The target was a bacterial PIN domain-containing protein. Its binding site was a largely helical surface that extended onto a short strand and the adjoining loops.

Target sequence: MLVWWHFCYHLGMRIVVDTNVFVGACLGNGSARQVIAACLRGQCTPVMGTALFLEYEDVLSRSTLFRTGCLSVEEREELFDIFLGCCEWTRIYYGWRPNSPDAGDDHLIELAIAAAARCVVSRNQRDLKRLELRFPSLAIVTPEQLLDGLREG

Starting design, a 91-residue minibinder: NEALRRRLQEIYDEYIGKIRAAMKDPDATALTLWKLARAGYREMFEAYKKAGDRRLVEEGLDDFMATFPPLLRKHKREQPEGWREVRRRAY

Backbone model:
Amino acid sequence: MLVWWHFCYHLGMRIVVDTNVFVGACLGNGSARQVIAACLRGQCTPVMGTALFLEYEDVLSRSTLFRTGCLSVEEREELFDIFLGCCEWTRIYYGWRPNSPDAGDDHLIELAIAAAARCVVSRNQRDLKRLELRFPSLAIVTPEQLLDGLREG
Amino acid sequence: NEALRRRLQEIYDEYIGKIRAAMKDPDATALTLWKLARAGYREMFEAYKKAGDRRLVEEGLDDFMATFPPLLRKHKREQPEGWREVRRRAY
């Protein structure tokens, strides 16, 4: 049933996964791991773009972030490759800036809007929450909040 | 900047060619394709970091992102067993 699997694959709620959630999954954080697992199962569709991809590559190259984790370098890179395989890739027009003028998380919001994502999953909500007021259909959620929402759906 | 554009195009052509060849190899898996894509991307990323030109960075990455994800989606549709194996290893 290739048509059915393709159809189900495209029906998952589109989300943006912040790098700190993926790092948490590699370090063994249970909720972060469950978010990644939900993406791998097709319950939600993680979206990816150039800026977020570059951030993932930069963060994953910093071996000191992962000293206390259970995954080796090879295992983290393999998990990332598998995760990328589940992502829907979105182009962002570079002349478009709908968000804050100078936020490190600006690219997350730009990607979410360009991809029509339902939410951004992140642990650093303080800076991102101020942007919810400008984009009321976009939610900023923790891994725990996303998982609660998926159980209700 | 023209020399950098040429170098980026050479890297792109080399790795897309390797990926297309691997898609024809019955022993290649979806994970094999991702490893090639990451290697090509890393080589392009290192080349452009030395140039320091943000626009060239964005152009080179956009060209790669226009080509590779569709190829991977095609491979997943045509060889679902390989994709299922990759997901199984993640679990």

All structures and effects on binding described here were computed, and none was measured.

## Variant 1: p.Arg87His

With p.Arg87His, in binder helix 4, predicted affinity was neither raised nor lowered relative to the starting design. Neither binder could be placed reliably on the target, so contacts could not be compared. The starting design was retained.

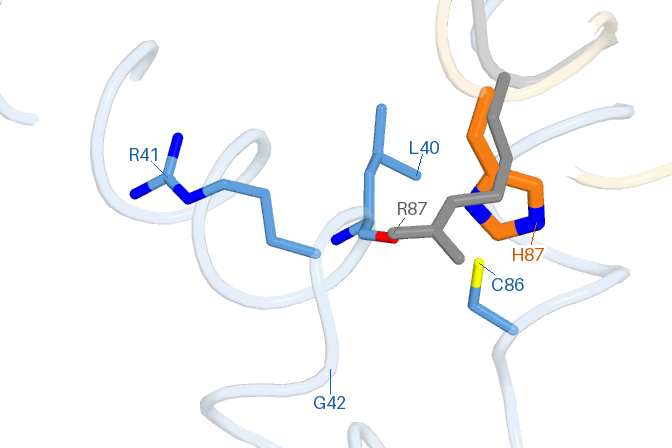
The p.Arg87His site, with the old side chain in gray, the new one in orange and target Leu40, Arg41, Gly42 and Cys86 in blue. These views use one predicted model apiece and draw its polar contacts as dashes; the description keeps to bonds found in a majority of the models.

## Variant 2: p.Asp62Gly

The p.Asp62Gly variant's predicted affinity decreased, and the substitution was dropped. Glycine removed a carboxylate from binder helix 3 and generally destabilizes helices, but with the binding mode still uncertain, no contact could explain the decline.

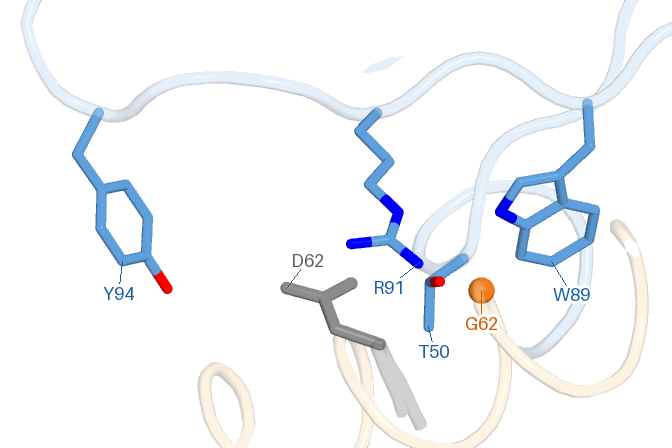
Binder p.Asp62Gly with target Thr50, Trp89, Arg91 and Tyr94.

## Variant 3: p.Trp34Val

When p.Trp34Val was introduced into binder helix 2, predicted affinity rose. The complex now had a well-defined arrangement, in which binder Val34 lay against target Asp81 and Leu84. The bulky indole had probably kept this helix from seating, whereas a compact hydrophobic side chain fitted. This variant became the best design so far.

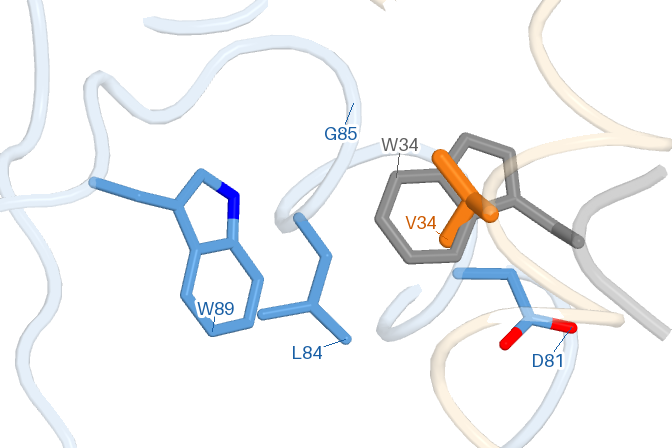
Binder p.Trp34Val with target Asp81, Leu84, Gly85 and Trp89.

## Variant 4: p.Arg38Trp

With p.Arg38Trp, modelled affinity was greatly lowered relative to the best design so far. Binder Arg38, in helix 2, had formed salt bridges with target Glu57, Glu77 and Asp81, hydrogen-bonded to the Glu77 backbone and rested against target Phe53, Phe80 and Leu84. The tryptophan variant could not be positioned reliably, plausibly because a rigid, neutral ring could not complement this acidic cluster. Arginine was kept.

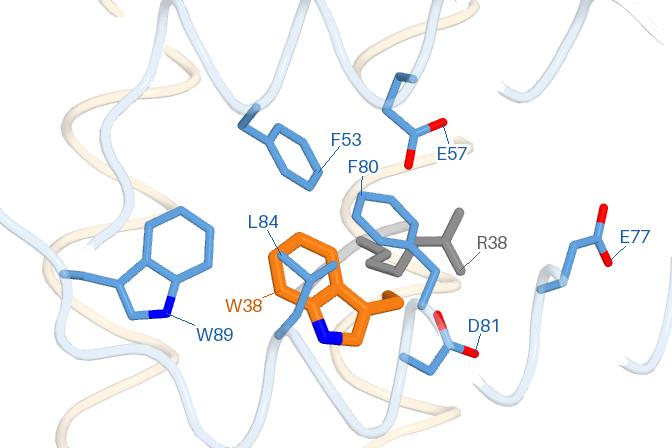
Binder p.Arg38Trp with target Phe53, Glu57, Glu77, Phe80, Asp81 and Leu84.

## Variant 5: p.Asp62Tyr

The p.Asp62Tyr variant's computed affinity decreased. Binder Asp62 had hydrogen-bonded to target Thr50, whereas tyrosine leaned on target Arg91 and hydrogen-bonded to it. Binder Arg54 also lost contact with target Pro101. As both glycine and tyrosine fared worse, a short acidic side chain seemed to suit this polar, basic patch, and aspartate stayed.

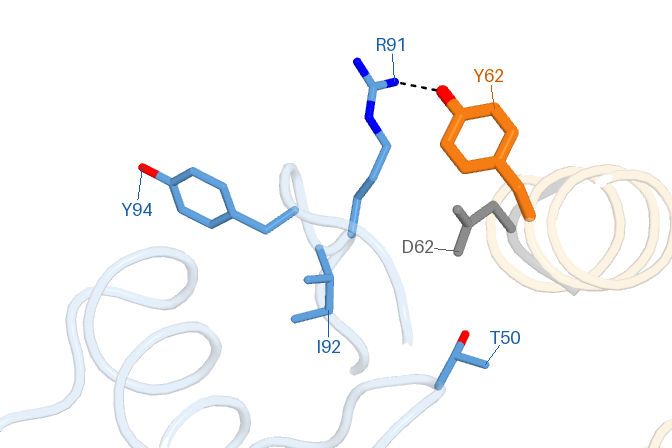
Binder p.Asp62Tyr with target Thr50, Arg91, Ile92 and Tyr94.

## Variant 6: p.Arg42Ala

When p.Arg42Ala was placed in binder helix 2, predicted affinity fell. The arginine's salt bridges to target Glu57 and Glu77 disappeared, and alanine made no persistent contact. Elsewhere, binder Asp62 gained packing against target Arg91, but binder Arg54 left target Pro101 and binder Tyr91 lost its hydrogen bond to the target Arg41 backbone. Reduced charge pairing was the likeliest cause, and arginine was retained.

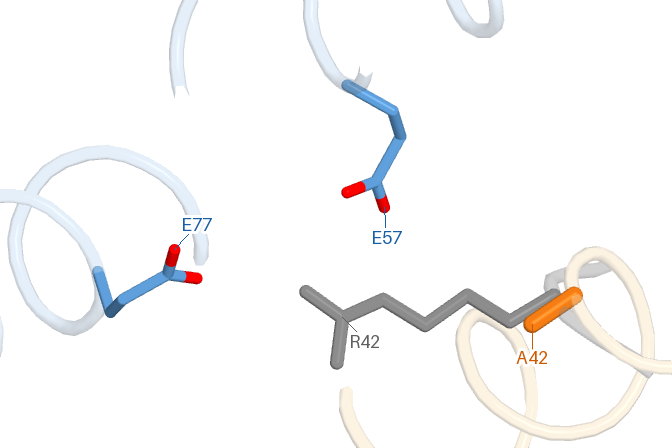
Binder p.Arg42Ala with target Glu57 and Glu77.

## Variant 7: p.Lys35Asn

With p.Lys35Asn, expected affinity was lowered relative to the best design so far. Binder Lys35, also in helix 2, had formed a salt bridge with target Asp81. Asparagine, shorter and uncharged, presumably could not replace that pairing, and the binder's placement became uncertain. The substitution was discarded.

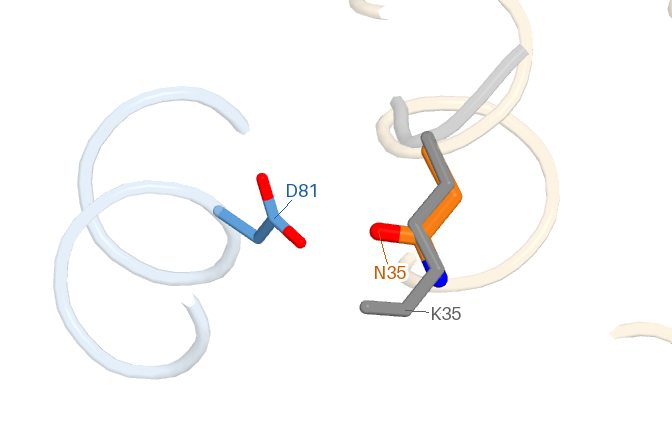
Binder p.Lys35Asn with target Asp81.

## Variant 8: p.Glu58Asp

The p.Glu58Asp variant's predicted affinity was maintained. Binder Glu58, in helix 3, had only grazed target Arg97, and the shorter aspartate made no lasting contact. Packing between binder Arg54 and target Pro101 was lost as well. These interactions apparently contributed little, and the substitution was not carried forward.

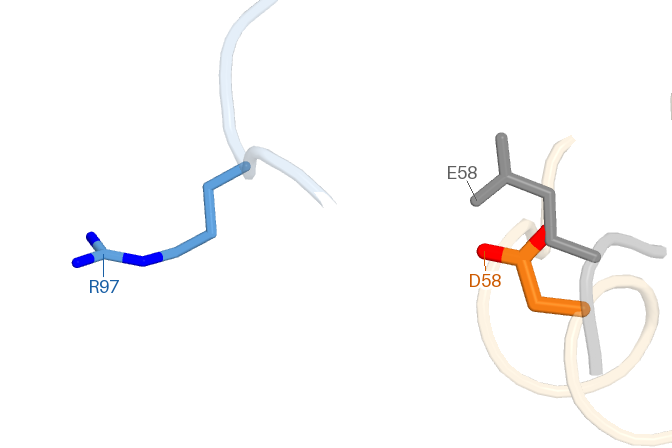
Binder p.Glu58Asp with target Arg97.

## Variant 9: p.Tyr91Leu

When p.Tyr91Leu was introduced at the binder's C-terminus, modelled affinity rose sharply. Tyrosine had contacted target Leu40 and Arg41 and hydrogen-bonded to their backbones. Leucine gave up those bonds but kept the packing and extended it to target Ala37, while binder Arg54 parted from target Pro101. A branched aliphatic side chain probably fitted this helical surface more closely than the phenol ring. This variant became the best design so far.

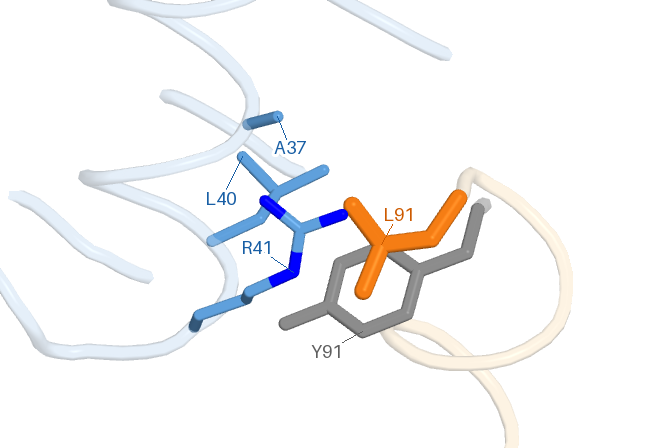
Binder p.Tyr91Leu with target Ala37, Leu40 and Arg41.

## Variant 10: p.Lys35Leu

With p.Lys35Leu, predicted affinity was greatly lowered relative to the best design so far. The charge that had paired with target Asp81 was removed, and no dependable binding mode remained. Both polar asparagine and helix-favoring leucine had now fallen short, suggesting that the positive charge was what mattered. Lysine was kept.

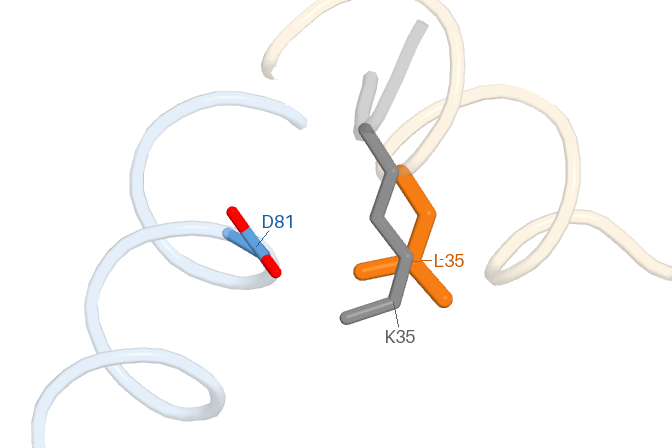
Binder p.Lys35Leu with target Asp81.

## Variant 11: p.Val57Phe

The p.Val57Phe variant's computed affinity increased. Binder Val57, in helix 3, had made no consistent contact, whereas phenylalanine reached target Leu54. Binder Tyr41 exchanged contact with target Trp89 for target Glu57, binder Arg38 left target Phe53, and binder Arg42 lost its salt bridge to Glu57. Covering the hydrophobic leucine appeared to outweigh these losses, and the variant became the best design so far.

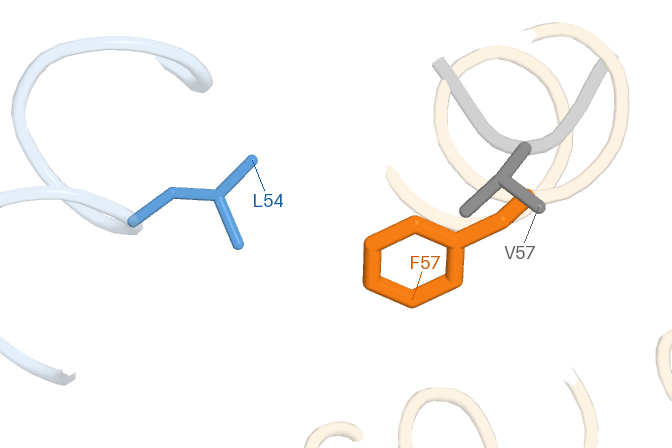
Binder p.Val57Phe with target Leu54.

## Variant 12: p.Trp83Val

When p.Trp83Val was placed in binder helix 4, predicted affinity fell steeply. The indole had covered target Ile82, Gly85 and Cys86, whereas valine held no stable contact. Binder Leu91 also lost its packing against target Arg41. New contacts from binder Arg87 to target Leu40, and from binder Arg89 to target Glu78, evidently did not compensate. Valine was probably too small to span the patch, and tryptophan stayed.

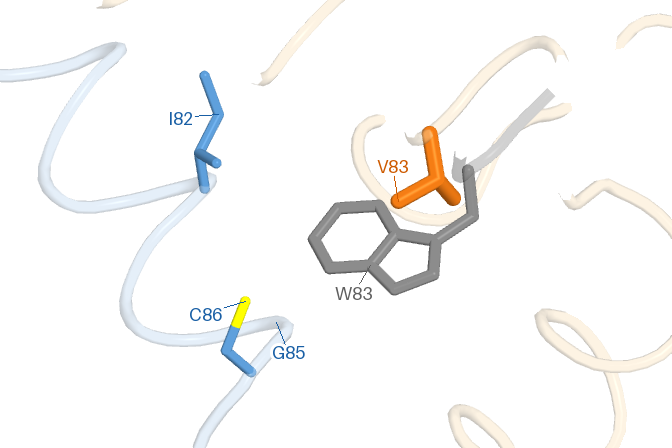
Binder p.Trp83Val with target Ile82, Gly85 and Cys86.

## Variant 13: p.Trp83Tyr

With p.Trp83Tyr, modelled affinity was lowered relative to the best design so far. Tyrosine still lay over target Gly85 and Cys86 and hydrogen-bonded to the backbone of target Ile82 and Cys86, but no longer packed against Ile82. Binder Asp62 gained contact with target Arg91. Together with the valine result, this suggested that broad nonpolar coverage mattered more here than added hydrogen bonds. Tryptophan was again retained.

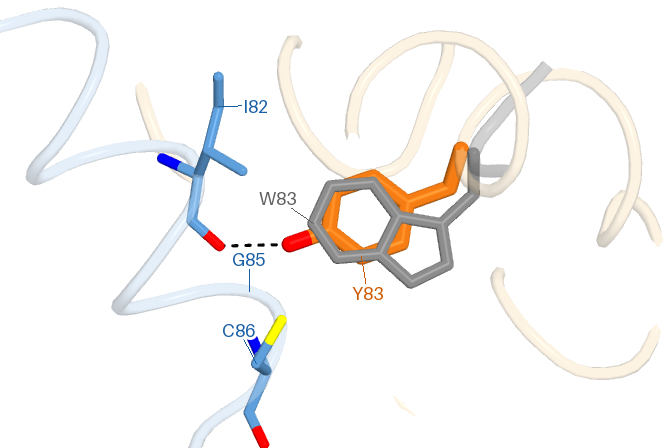
Binder p.Trp83Tyr with target Ile82, Gly85 and Cys86.

## Variant 14: p.Lys76His

The p.Lys76His variant's predicted affinity decreased sharply. At this position in binder helix 3, both lysine and histidine hydrogen-bonded to the backbone of target Gly85. Binder Asp62 and Ala90 even gained contacts with target Arg91 and Ile82, respectively. The contacts therefore did not explain the decline, although lysine's charge or flexibility may have mattered. The substitution was rejected.

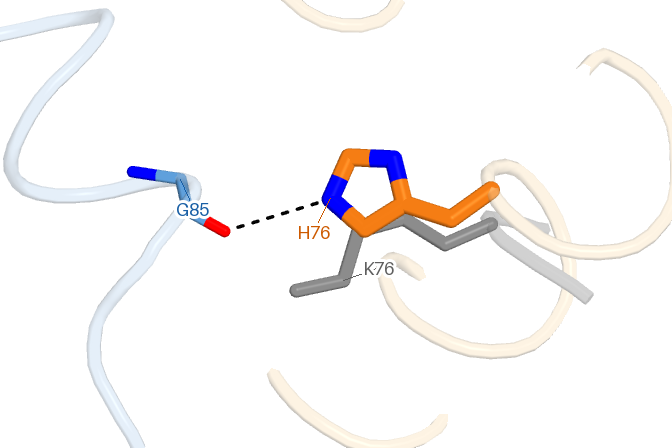
Binder p.Lys76His with target Gly85.

## Variant 15: p.Arg38Lys

When p.Arg38Lys was introduced, expected affinity fell. Lysine preserved the salt bridges to target Glu77 and Asp81 and the packing against target Phe80 and Leu84, but not the bridge to target Glu57, which binder Arg42 took up. Positive charge alone thus seemed insufficient, and the broad guanidinium group was probably better able to span the acidic cluster. Arginine remained in place.

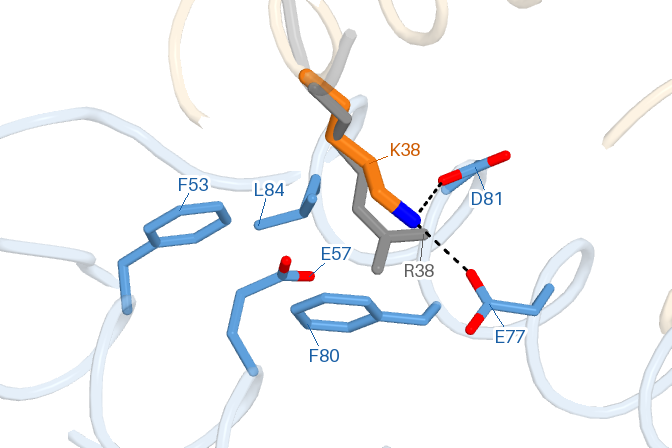
Binder p.Arg38Lys with target Glu57, Glu77, Phe80, Asp81 and Leu84.

## Variant 16: p.Pro69Tyr

With p.Pro69Tyr, in binder helix 3, predicted affinity was raised relative to the best design so far. Proline had touched only target Trp89. Tyrosine kept that contact, reached target Cys87 and hydrogen-bonded to the target Leu84 backbone. Along the same helix, binder Glu58 settled against target Thr50 and Leu54, binder Asp62 hydrogen-bonded to Trp89, and binder Leu61 left Thr50. Both the aromatic ring and the removal of a helical proline may have helped. The substitution was carried forward.

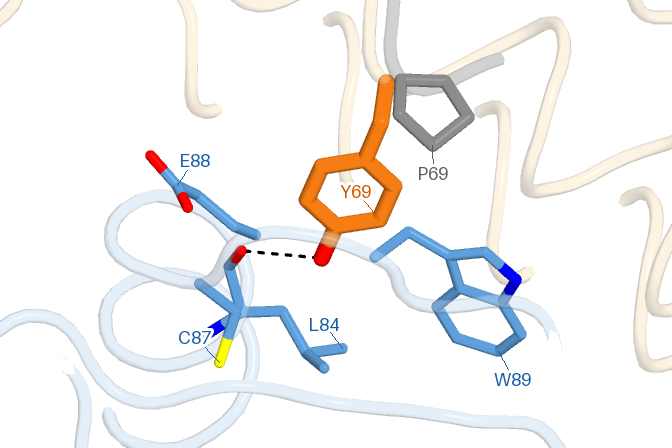
Binder p.Pro69Tyr with target Leu84, Cys87, Glu88 and Trp89.

## Variant 17: p.Arg87Phe

The p.Arg87Phe variant's computed affinity was maintained. Arginine had rested on target Leu40 and hydrogen-bonded to its backbone. Phenylalanine instead contacted target Arg33, Ile36, Ala37 and Leu79, with a hydrogen bond from its own backbone to Arg33. Binder Trp83 moved from target Gly85 and Cys86 to target Ala37, Leu40 and Arg41, and binder Val86 left target Ile82. Helix 4 seemed to have traded one set of contacts for a comparable one, and the substitution was not adopted.

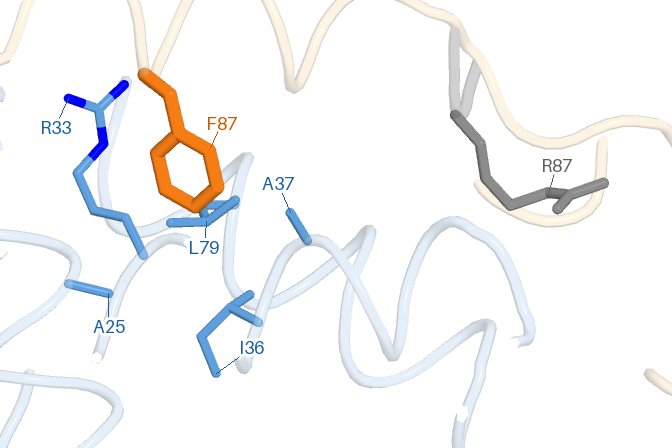
Binder p.Arg87Phe, with the old binder superposed on the new pose, beside target Arg33, Ile36, Ala37 and Leu79.

## Variant 18: p.Tyr69Phe

When p.Tyr69Phe was introduced, predicted affinity held. Phenylalanine lacked the hydrogen bond to the target Leu84 backbone but lay against target Leu84, Cys87 and Trp89, while binder Trp83 lost contact with target Ile82. The hydroxyl therefore appeared dispensable, pointing to the ring or the removal of proline as the source of the earlier gain. Tyrosine was kept.

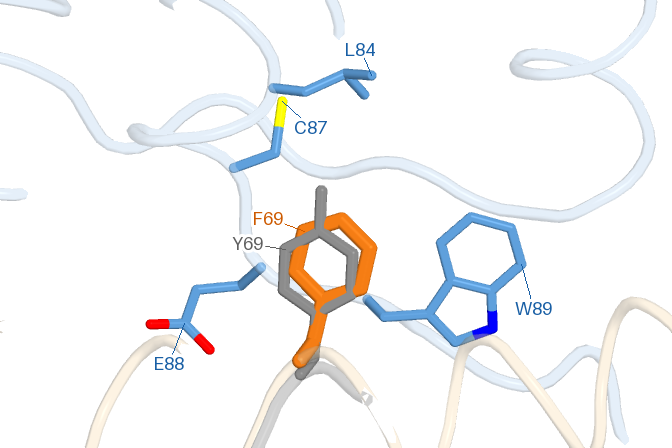
Binder p.Tyr69Phe with target Leu84, Cys87, Glu88 and Trp89.

## Final design and interface preferences

The best design overall was variant 16, which combined p.Trp34Val, p.Val57Phe, p.Pro69Tyr and p.Tyr91Leu. It was predicted to bind far better than the starting design, and its interface was modelled with confidence.

Final sequence: NEALRRRLQEIYDEYIGKIRAAMKDPDATALTLVKLARAGYREMFEAYKKAGDRRLFEEGLDDFMATFYPLLRKHKREQPEGWREVRRRAL

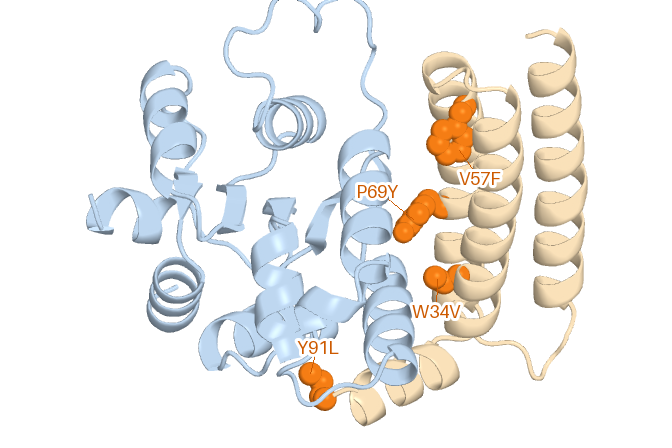
The whole final complex, with the target in pale blue, the binder in pale orange and side chains that differ from the start as orange spheres.

The predictions favored positive charge on binder helix 2, facing the target's acidic cluster. Binder Arg38 spanned target Glu57, Glu77 and Asp81, and binder Lys35 paired with Asp81. Arginine was also preferred to alanine at binder position 42, although it made no persistent contact in the final complex. On helix 3, the models favored binder Asp62 beside target Thr50, Trp89 and Arg91, and binder Lys76 at the backbone of target Gly85.

Around these polar anchors, the predictions favored hydrophobic side chains sized to each patch. These were a compact valine at binder position 34 against target Asp81 and Leu84, phenylalanine at 57 over target Leu54, and tyrosine or phenylalanine at 69 beside target Cys87 and Trp89. Toward the C-terminus, they were tryptophan at binder position 83 across target Ile82, Gly85 and Cys86, and leucine at 91 against target Ala37, Leu40 and Arg41. Binder positions 58 and 87 tolerated the substitutions tried.

The changes to avoid in the binder, as far as the predictions showed, were removing the charge at positions 35, 38, 42, 62 or 76, exchanging Arg38 even for lysine, shrinking Trp83, and placing tryptophan at 34 or proline at 69.